# Redesigning a minibinder, round by round

Our target was the YbaK/aminoacyl-tRNA synthetase-associated domain-containing protein from Candidatus Uhrbacteria.

Target sequence: MSSAPTCYEILVALLYASGCEYTLEHHEPTLTSADASRVRGVSMRTGAKAIVTKGHKTGTHYLFVMPADLKLDNAKAKAATGEGVGFAPDPFEVTGCVPGSVPPFGSLFNIKTFCDPRLSENERIHFNAGSLTDSVDMKFEDYIAIEKPILMEIGKLPTVQT

Starting binder: SKKDEELLRIFSIEHVKWYLRRARRRLRLALRQPANPNSAAINILIIRALRRLLRRLRRRRRRRRGGGGGADAAADD

Folding the sequences together gives this model.
Amino acid sequence: MSSAPTCYEILVALLYASGCEYTLEHHEPTLTSADASRVRGVSMRTGAKAIVTKGHKTGTHYLFVMPADLKLDNAKAKAATGEGVGFAPDPFEVTGCVPGSVPPFGSLFNIKTFCDPRLSENERIHFNAGSLTDSVDMKFEDYIAIEKPILMEIGKLPTVQT
Amino acid sequence: SKKDEELLRIFSIEHVKWYLRRARRRLRLALRQPANPNSAAINILIIRALRRLLRRLRRRRRRRRGGGGGADAAADD
């Protein structure tokens, strides 16, 4: 029985269909934003971190996208969605992507995408391409044009934990 | 093109058929229950790209088999 196609292949098909300028990079596995920044030789703020969440009241899934040096602000996320949220217990079930590899495209999975507007401070953004060994580099403007996320501040600087 | 050649190395005909079925299912679900208003448009773009890729893969297979035939025109769906 042949292996099922991967989340990487779906993302590559989307980027091909969009016609945008992008770069794919193959690299050693990266699980954390710090590892990804080190491997790619870029600052963490240029990474687009995507977090799959689940609403406590409705069970609705939401994708929050932010600069990788921020973390999700629960109060701001509640203000954005109208309910408290937590990390989705099984993001693979929702997205078909290995944990840590979810790209910032909730439209692929029919879940709403909220994007922290501070990501726009970067001309180009970087993220794992539906796999831990492959990354995409593309213009932020192209990401917005393709995904059309809801722009809303939902991240915060981490406290003392670096 | 360079991007086309990369996709031809990644995808097989069977993989593309599988992705087309999933993308069509995603499109139907997105139209029925639009949790993300951009999902239908995204899946339409993917379906169009995959159909184009499938034609190219079938044409490549036909040439490798020495096929003399008519094109795989008229994709059924």
């Amino acid at each position: 029985m042949s292996s099922a196609p991967t989340c990487y292949e779906i993302l590559v098909a989307l980027l091909y269909a969009s016609g945008c300028e992008y770069t794919l990079e193959h690299h050693e596995p990266t699980l954390t934003s710090a590892d990804a920044s080190r491997v790619r030789g870029v600052s963490m703020r240029t990474g687009a971190k995507a977090i799959v969440t689940k609403g406590h009241k409705t069970g609705t899934h939401y994708l929050f996208v932010m600069p990788a040096d921020l973390k999700l602000d629960n109060a701001k996320a509640k203000a954005a969605t109208g309910e408290g949220v937590g990390f989705a217990p099984d993001p693979f079930e929702v997205t078909g992507c290995v944990p840590g590899s979810v790209p910032p495209f909730g439209s692929l999975f029919n879940i709403k995408t909220f994007c922290d507007p501070r990501l726009s401070e970067n001309e180009r953004i970087h993220f794992n391409a539906g796999s831990l060994t492959d990354s995409v580099d593309m213009k932020f403007e192209d990401y917005i044009a393709i995904e059309k996320p809801i722009l809303m501040e939902i991240g915060k600087l981490p406290t003392v934990q670096t | 093109s360079k991007k086309d050649e990369e996709l031809l190395r990644i995808f097989s005909i069977e993989h593309v058929k599988w992705y087309l079925r999933r993308a069509r299912r995603r499109l139907r679900l997105a139209l029925r229950q639009p949790a993300n208003p951009n999902s239908a448009a995204i899946n339409i773009l993917i379906i169009r790209a995959l159909r184009r890729l499938l034609r190219r893969l079938r044409r490549r297979r036909r040439r490798r088999r020495g096929g003399g035939g008519g094109a795989d025109a008229a994709a059924d769906d």

Every structure and binding effect here was predicted by a model, and none was measured.

## Round 1: L7W/I46A/A49Y

We began with L7W/I46A/A49Y. The binder's L7 rested on target Y16, I46 on target L14, and A49 on target Y16 and A17. So, this variant versus its parent, the starting design: far weaker predicted binding. The model could not place it reliably. Bulky rings may have crowded the target helix, or alanine left a hollow, but these effects could not be separated. The parent stayed.

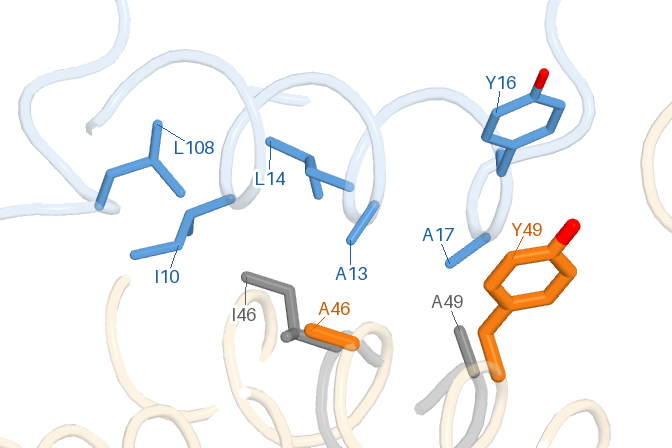
A49Y and I46A near target L14, Y16 and A17, with old side chains gray, new ones orange and target residues blue. Throughout, dashed lines are the polar contacts of just the one model drawn; the discussion ignores those that don't recur across predictions.

## Round 2: K3Y/I42L/A49I

The binder's K3 touched target Y22, I42 met target L14, S107 and I146, and A49 met target Y16 and A17. The K3Y/I42L/A49I replacements compromised predicted affinity and were dropped. Y3 added target Y16 and I49 kept alanine's partners, but L42 held only target L14, and binder S39 lost its hydrogen bond to target N110. Those losses may have outweighed the gain.

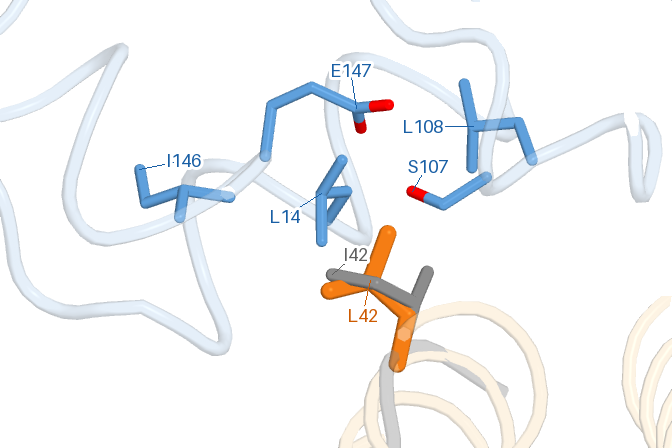
I42L beside target L14, S107 and I146.

## Round 3: A30G

A30, in the binder's second helix, only grazed target N110. Our model suggested that A30G did not appreciably affect recognition, and the parent stayed. Glycine grazed the same residue, so the methyl group probably contributed little.

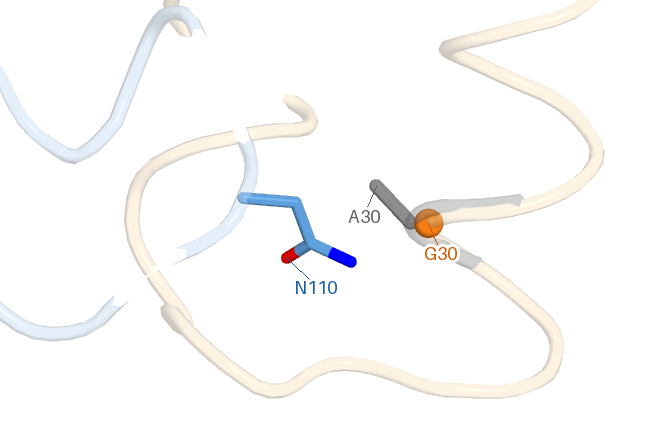
A30G beside target N110.

## Round 4: Y19H

In the same helix, Y19 lay against target P5, E9 and I10, hydrogen bonding to E9 and the backbone of T6. So, Y19H versus the parent: tighter predicted binding, and a new parent. Histidine touched target T6, E9 and I10 and kept the bond to E9, which binder H15 now bonded too, although binder A49 lost target Y16. Perhaps the smaller ring let both histidines settle around the acidic side chain.

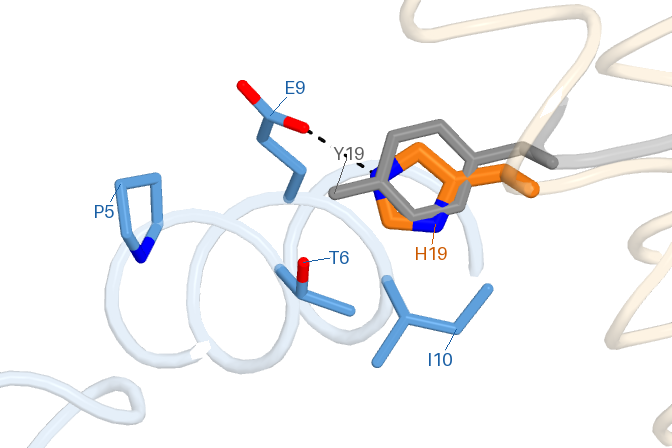
Y19H among target P5, T6, E9 and I10.

## Round 5: A23S

One turn along, binder A23 had no persistent contact with the target. The A23S replacement boosted predicted affinity and was carried forward. Serine merely brushed target I10, while binder H15 gained a hydrogen bond to the backbone of target S3. The helix may have shifted subtly, but serine's own contacts did not explain the gain.

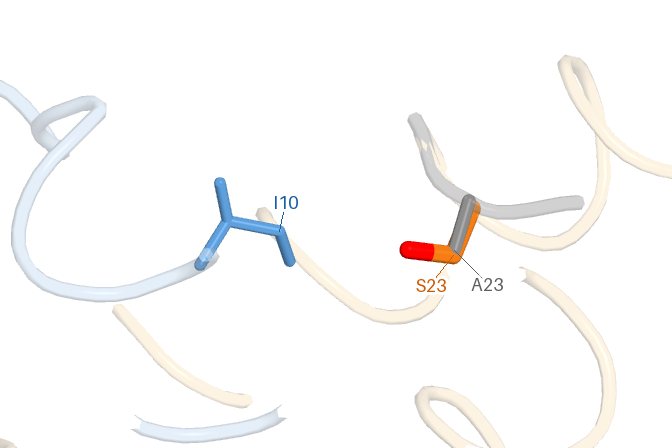
A23S beside target I10.

## Round 6: S39K

S39, in the binder's third helix, nestled against target S107 and N110 and hydrogen bonded to the S107 backbone. Our model suggested that S39K severely hindered recognition, so serine stayed. Lysine bonded to target N110 but left S107, and binder Q33 and A35 lost their backbone bonds to N110. New contacts with target L24 and Y16 did not compensate. The long side chain probably pushed the binder's loop away.

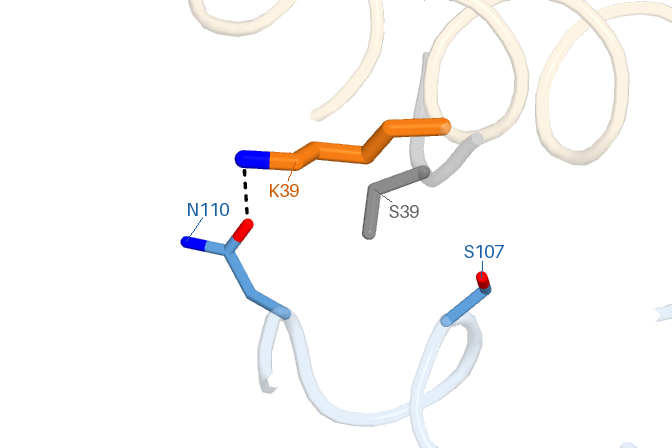
S39K beside target S107 and N110.

## Round 7: S39T/I42L/L45Y

Next came S39T/I42L/L45Y, all in the third helix. Binder S39 sat against target S107 and N110, I42 against target L14, S107 and I146, and L45 against target A17. Compared with the parent, the variant was predicted to bind more weakly, and it was discarded. T39 kept the bond to the target's S107 backbone, but L42 lost target I146, Y45 scarcely reached target A17, and binder D4 lost its bond to target Y16. I42L had now appeared in two setbacks, though never alone, so it was only a suspect.

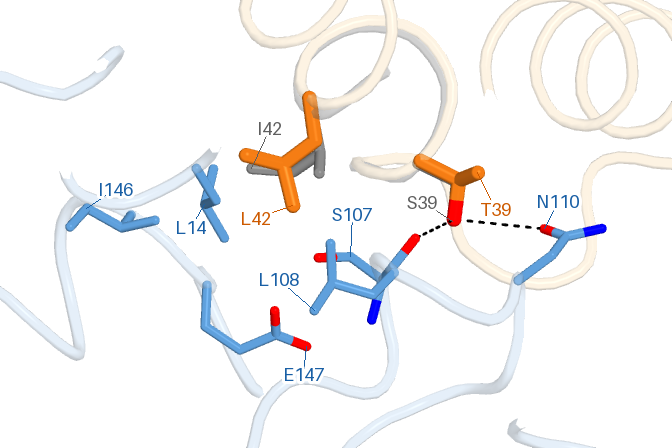
I42L and S39T near target L14, S107, N110 and I146.

## Round 8: W18L/L29I/L50E

The binder's W18 leaned on target P5, L29 skimmed target N110, and L50 touched target A13. The W18L/L29I/L50E replacements sharply compromised predicted affinity and were dropped. No dependable arrangement of the complex emerged. Putting a charge against a nonpolar patch could have been costly, as could taking an aromatic ring off proline.

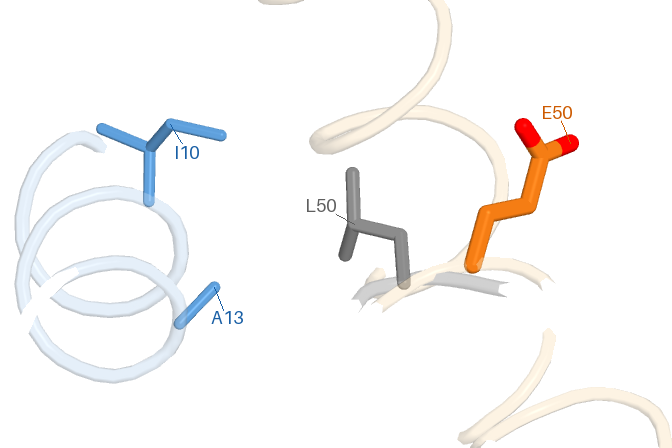
L50E near target I10 and A13, with the variant overlaid on the parent's pose.

## Round 9: R26W

From the second helix, binder R26 hydrogen bonded to the backbone of target L108. Our model suggested that R26W hindered recognition, and arginine stayed. Tryptophan traded that bond for contact with target F109 and N110, while binder R22 gained a bond to the backbone of target T95. The broad, rigid ring may have fitted awkwardly here.

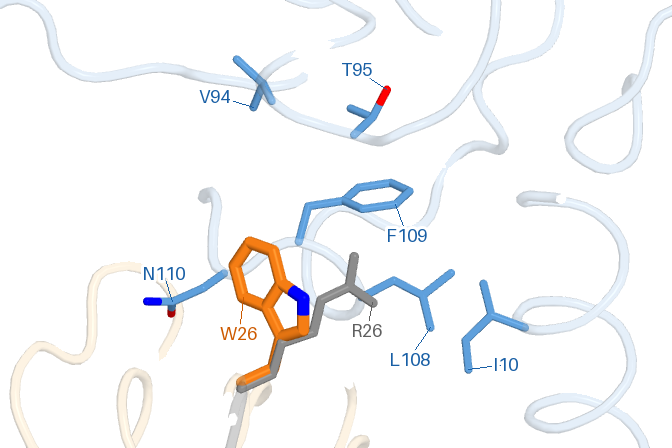
R26W near target T95, L108, F109 and N110.

## Round 10: V16A/I46L/A49V

Binder V16 had no lasting target contact, I46 touched target I10 and L14, and A49 touched target A17. So, V16A/I46L/A49V versus the parent: tighter predicted binding, and all three replacements were kept. L46 added target A13, and V49 added target Y16. In the binder's first helix, K3 gained target Y16 and I10 gained target E9 and V12, while further off, binder I42 lost target I146. Modest nonpolar changes plausibly improved the fit along the target helix, though none could be credited individually.

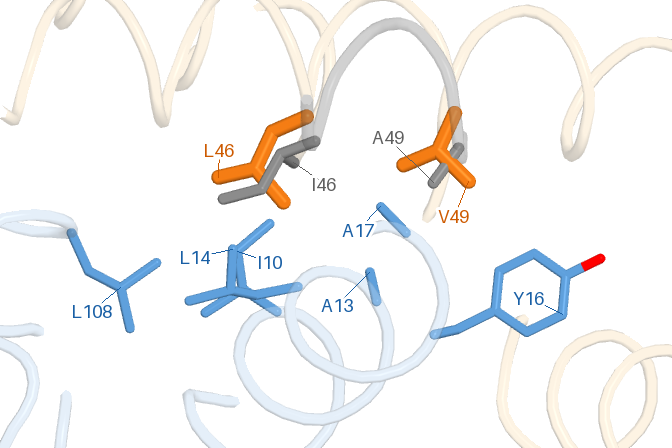
I46L and A49V against target I10, A13, L14, Y16 and A17.

## Round 11: I10Y

The binder's own I10 lay against target Y8, E9 and V12. The I10Y replacement compromised predicted affinity and was set aside. Tyrosine kept target Y8 and V12 but lost E9. Binder K3 also let go of target Y22, and binder D4 no longer rested on target Y16, suggesting that the larger ring displaced the first helix.

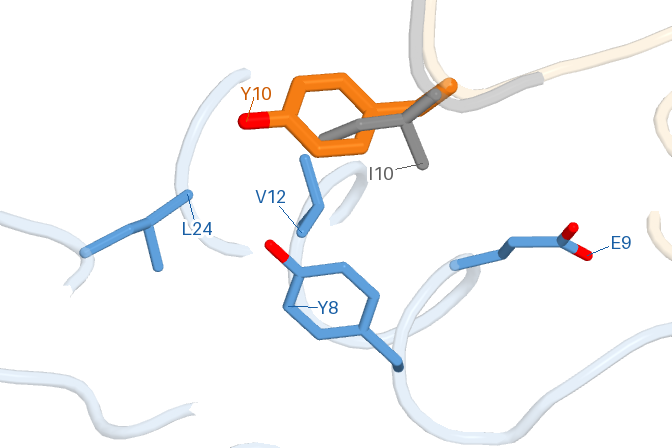
Binder I10Y near target Y8, E9, V12 and L24.

## Round 12: L46Q

Binder L46 covered target I10, A13 and L14. Our model suggested that L46Q greatly hindered recognition, so leucine stayed. The binder docked differently, with glutamine touching only target I10. The likely lesson was that this greasy patch offered a polar amide nothing in exchange for the water it would shed.

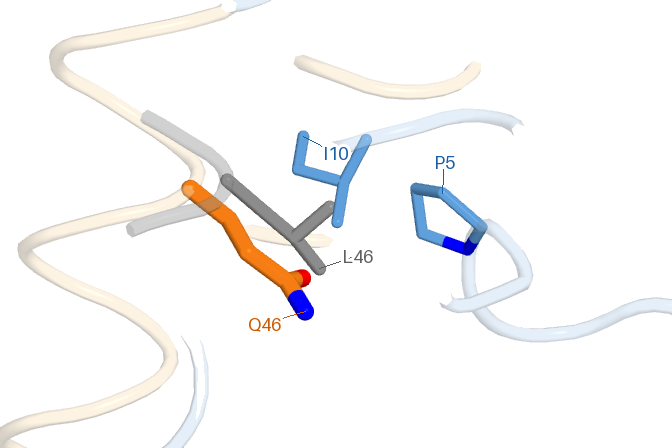
L46Q near target P5 and I10, with the parent overlaid on the variant's pose.

## Round 13: H15F/N36Y/I42F

Binder H15 touched target A4 and P5 and hydrogen bonded to E9 and the S3 backbone. Binder N36 sat by target S107 and K112, bonding to N110, I111 and E147, while binder I42 touched target L14 and S107. So, H15F/N36Y/I42F versus the parent: far weaker predicted binding, and the parent stood. The model found no convincing placement. The aromatic replacements may have broken polar networks or overfilled tight spaces.

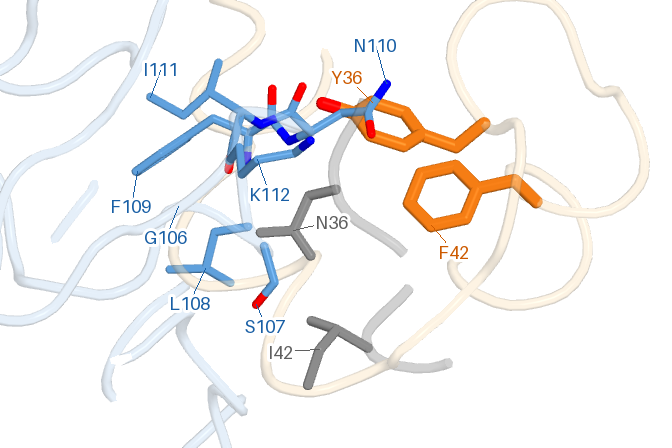
N36Y and I42F near target G106 through K112, with the variant overlaid on the parent's pose.

## Round 14: R26I

We returned to binder R26, still bonded to the backbone of target L108. The R26I replacement spared predicted affinity, but was not adopted. Isoleucine touched target F109, and binder R22 and N43 gained bonds to the target backbone, while binder N38 lost target S107 and S39 lost its bond to target N110. Arginine's bond thus seemed replaceable, pointing to shape or bulk as tryptophan's problem.

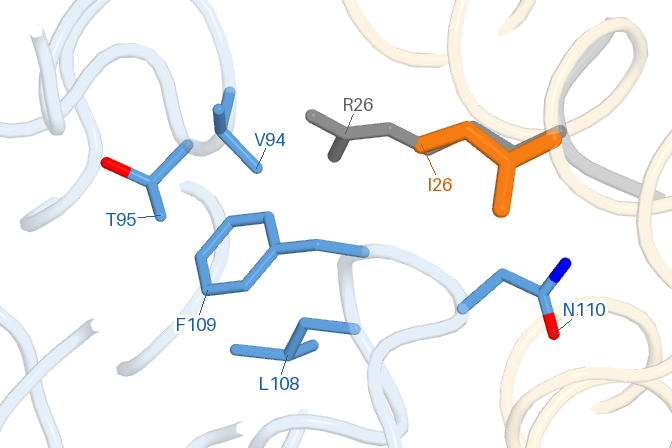
R26I near target T95, L108, F109 and N110.

## Round 15: L7I

Binder L7 by now rested on target V12, A13 and Y16. Our model suggested that L7I left recognition essentially unchanged, and leucine stayed. Isoleucine kept target V12 and Y16 but lost A13, while binder R56 gained a bond to Y16. A similarly sized hydrocarbon apparently served equally well.

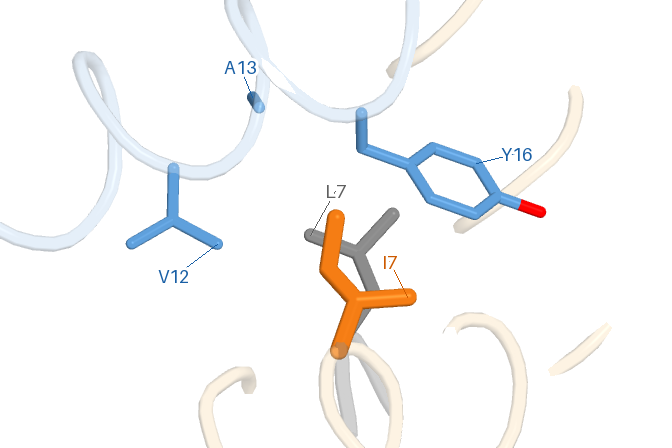
L7I against target V12, A13 and Y16.

## Round 16: L7H

What about histidine in place of that leucine, over target V12, A13 and Y16? Against the parent, L7H was predicted to bind more weakly, and it was dropped. Histidine turned to target Y22 and L24, bonding to Y22. Binder K3 lost its hold on that tyrosine, and binder N36 lost its bond to target E147. The new bond probably could not repay leaving the nonpolar patch.

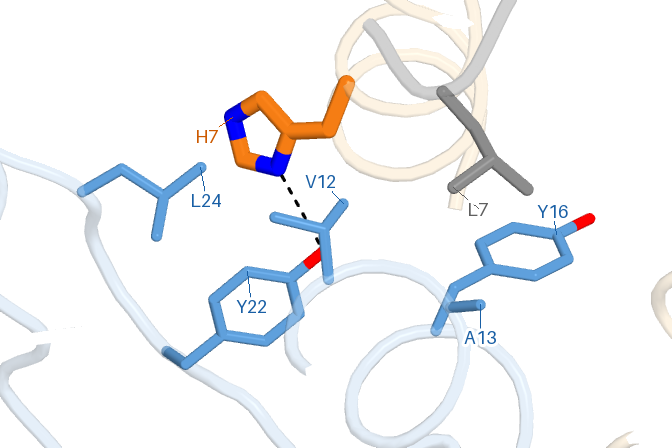
L7H near target V12, A13, Y16, Y22 and L24.

## Round 17: N38H

Early in the third helix, binder N38 touched target S107 and K148 and bonded to the backbones of I146 and E147. The N38H replacement made little difference to predicted affinity, and the parent stayed. Histidine lay against target K148 and bonded to its backbone, while binder N36 lost its bond to target E147. This stretch of backbone seemed to accept either polar partner.

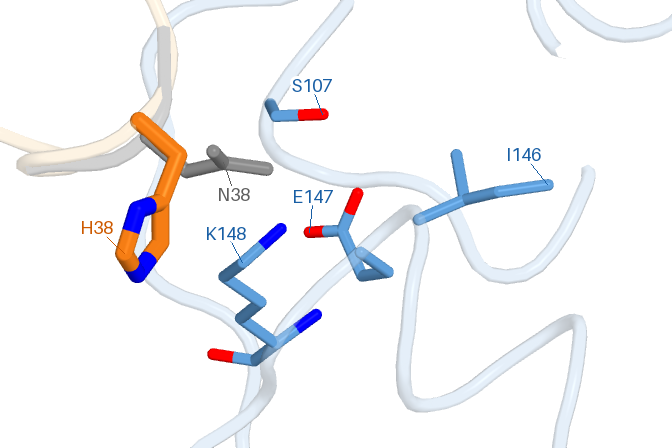
N38H near target S107, I146, E147 and K148.

## Round 18: L45Q

Binder L45 leaned on target A17. Our model suggested that L45Q had no clear effect on recognition, and it was not kept. Glutamine hardly reached A17, and binder S39 lost its bond to target N110. Position 45 probably lay at the rim, where an amide could stay in water, unlike its neighbor at 46.

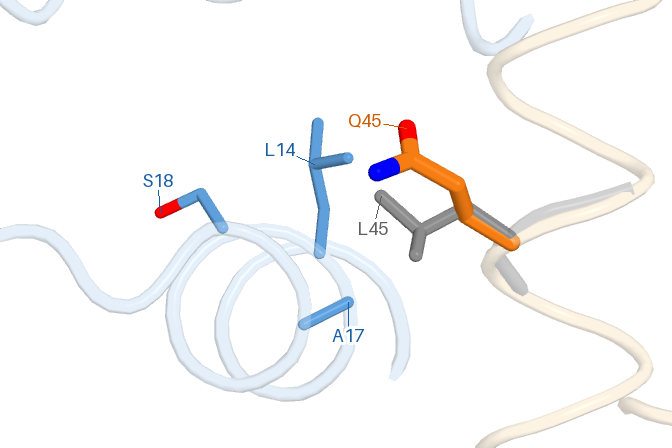
L45Q near target L14, A17 and S18.

## The best design and what the predictions favored

The best design, from round 10, carried V16A/Y19H/A23S/I46L/A49V. It was predicted to bind far better than the start, with a confidently modelled interface.

Final binder: SKKDEELLRIFSIEHAKWHLRRSRRRLRLALRQPANPNSAAINILLIRVLRRLLRRLRRRRRRRRGGGGGADAAADD

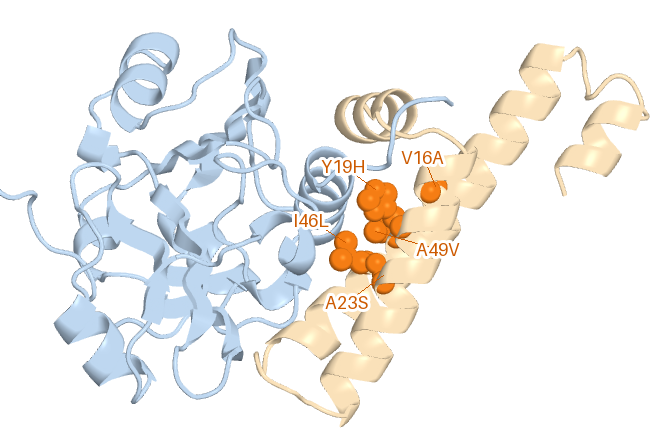
The final complex, with the target pale blue, the binder pale orange and side chains that differ from the start as orange spheres.

So what did this target want? Along its helix from I10 to A17, the predictions favored medium-sized nonpolar side chains: leucine or isoleucine at binder position 7, isoleucine at 10, and leucine at 46 alongside valine at 49. Isoleucine remained at 42, though its alternatives were tested only in combinations.

Around target E9, they favored hydrogen-bonding histidines at binder positions 15 and 19, with serine nearby at 23. At target S107 and N110, they favored a small polar residue at binder position 39, leaving room for the bonds from binder Q33, A35 and N36.

Binder positions 26, 30, 38 and 45 each tolerated a replacement. The things to avoid, by these predictions, were polar side chains at 7 and 46, large rings at 10 and 26, and a long, charged side chain at 39.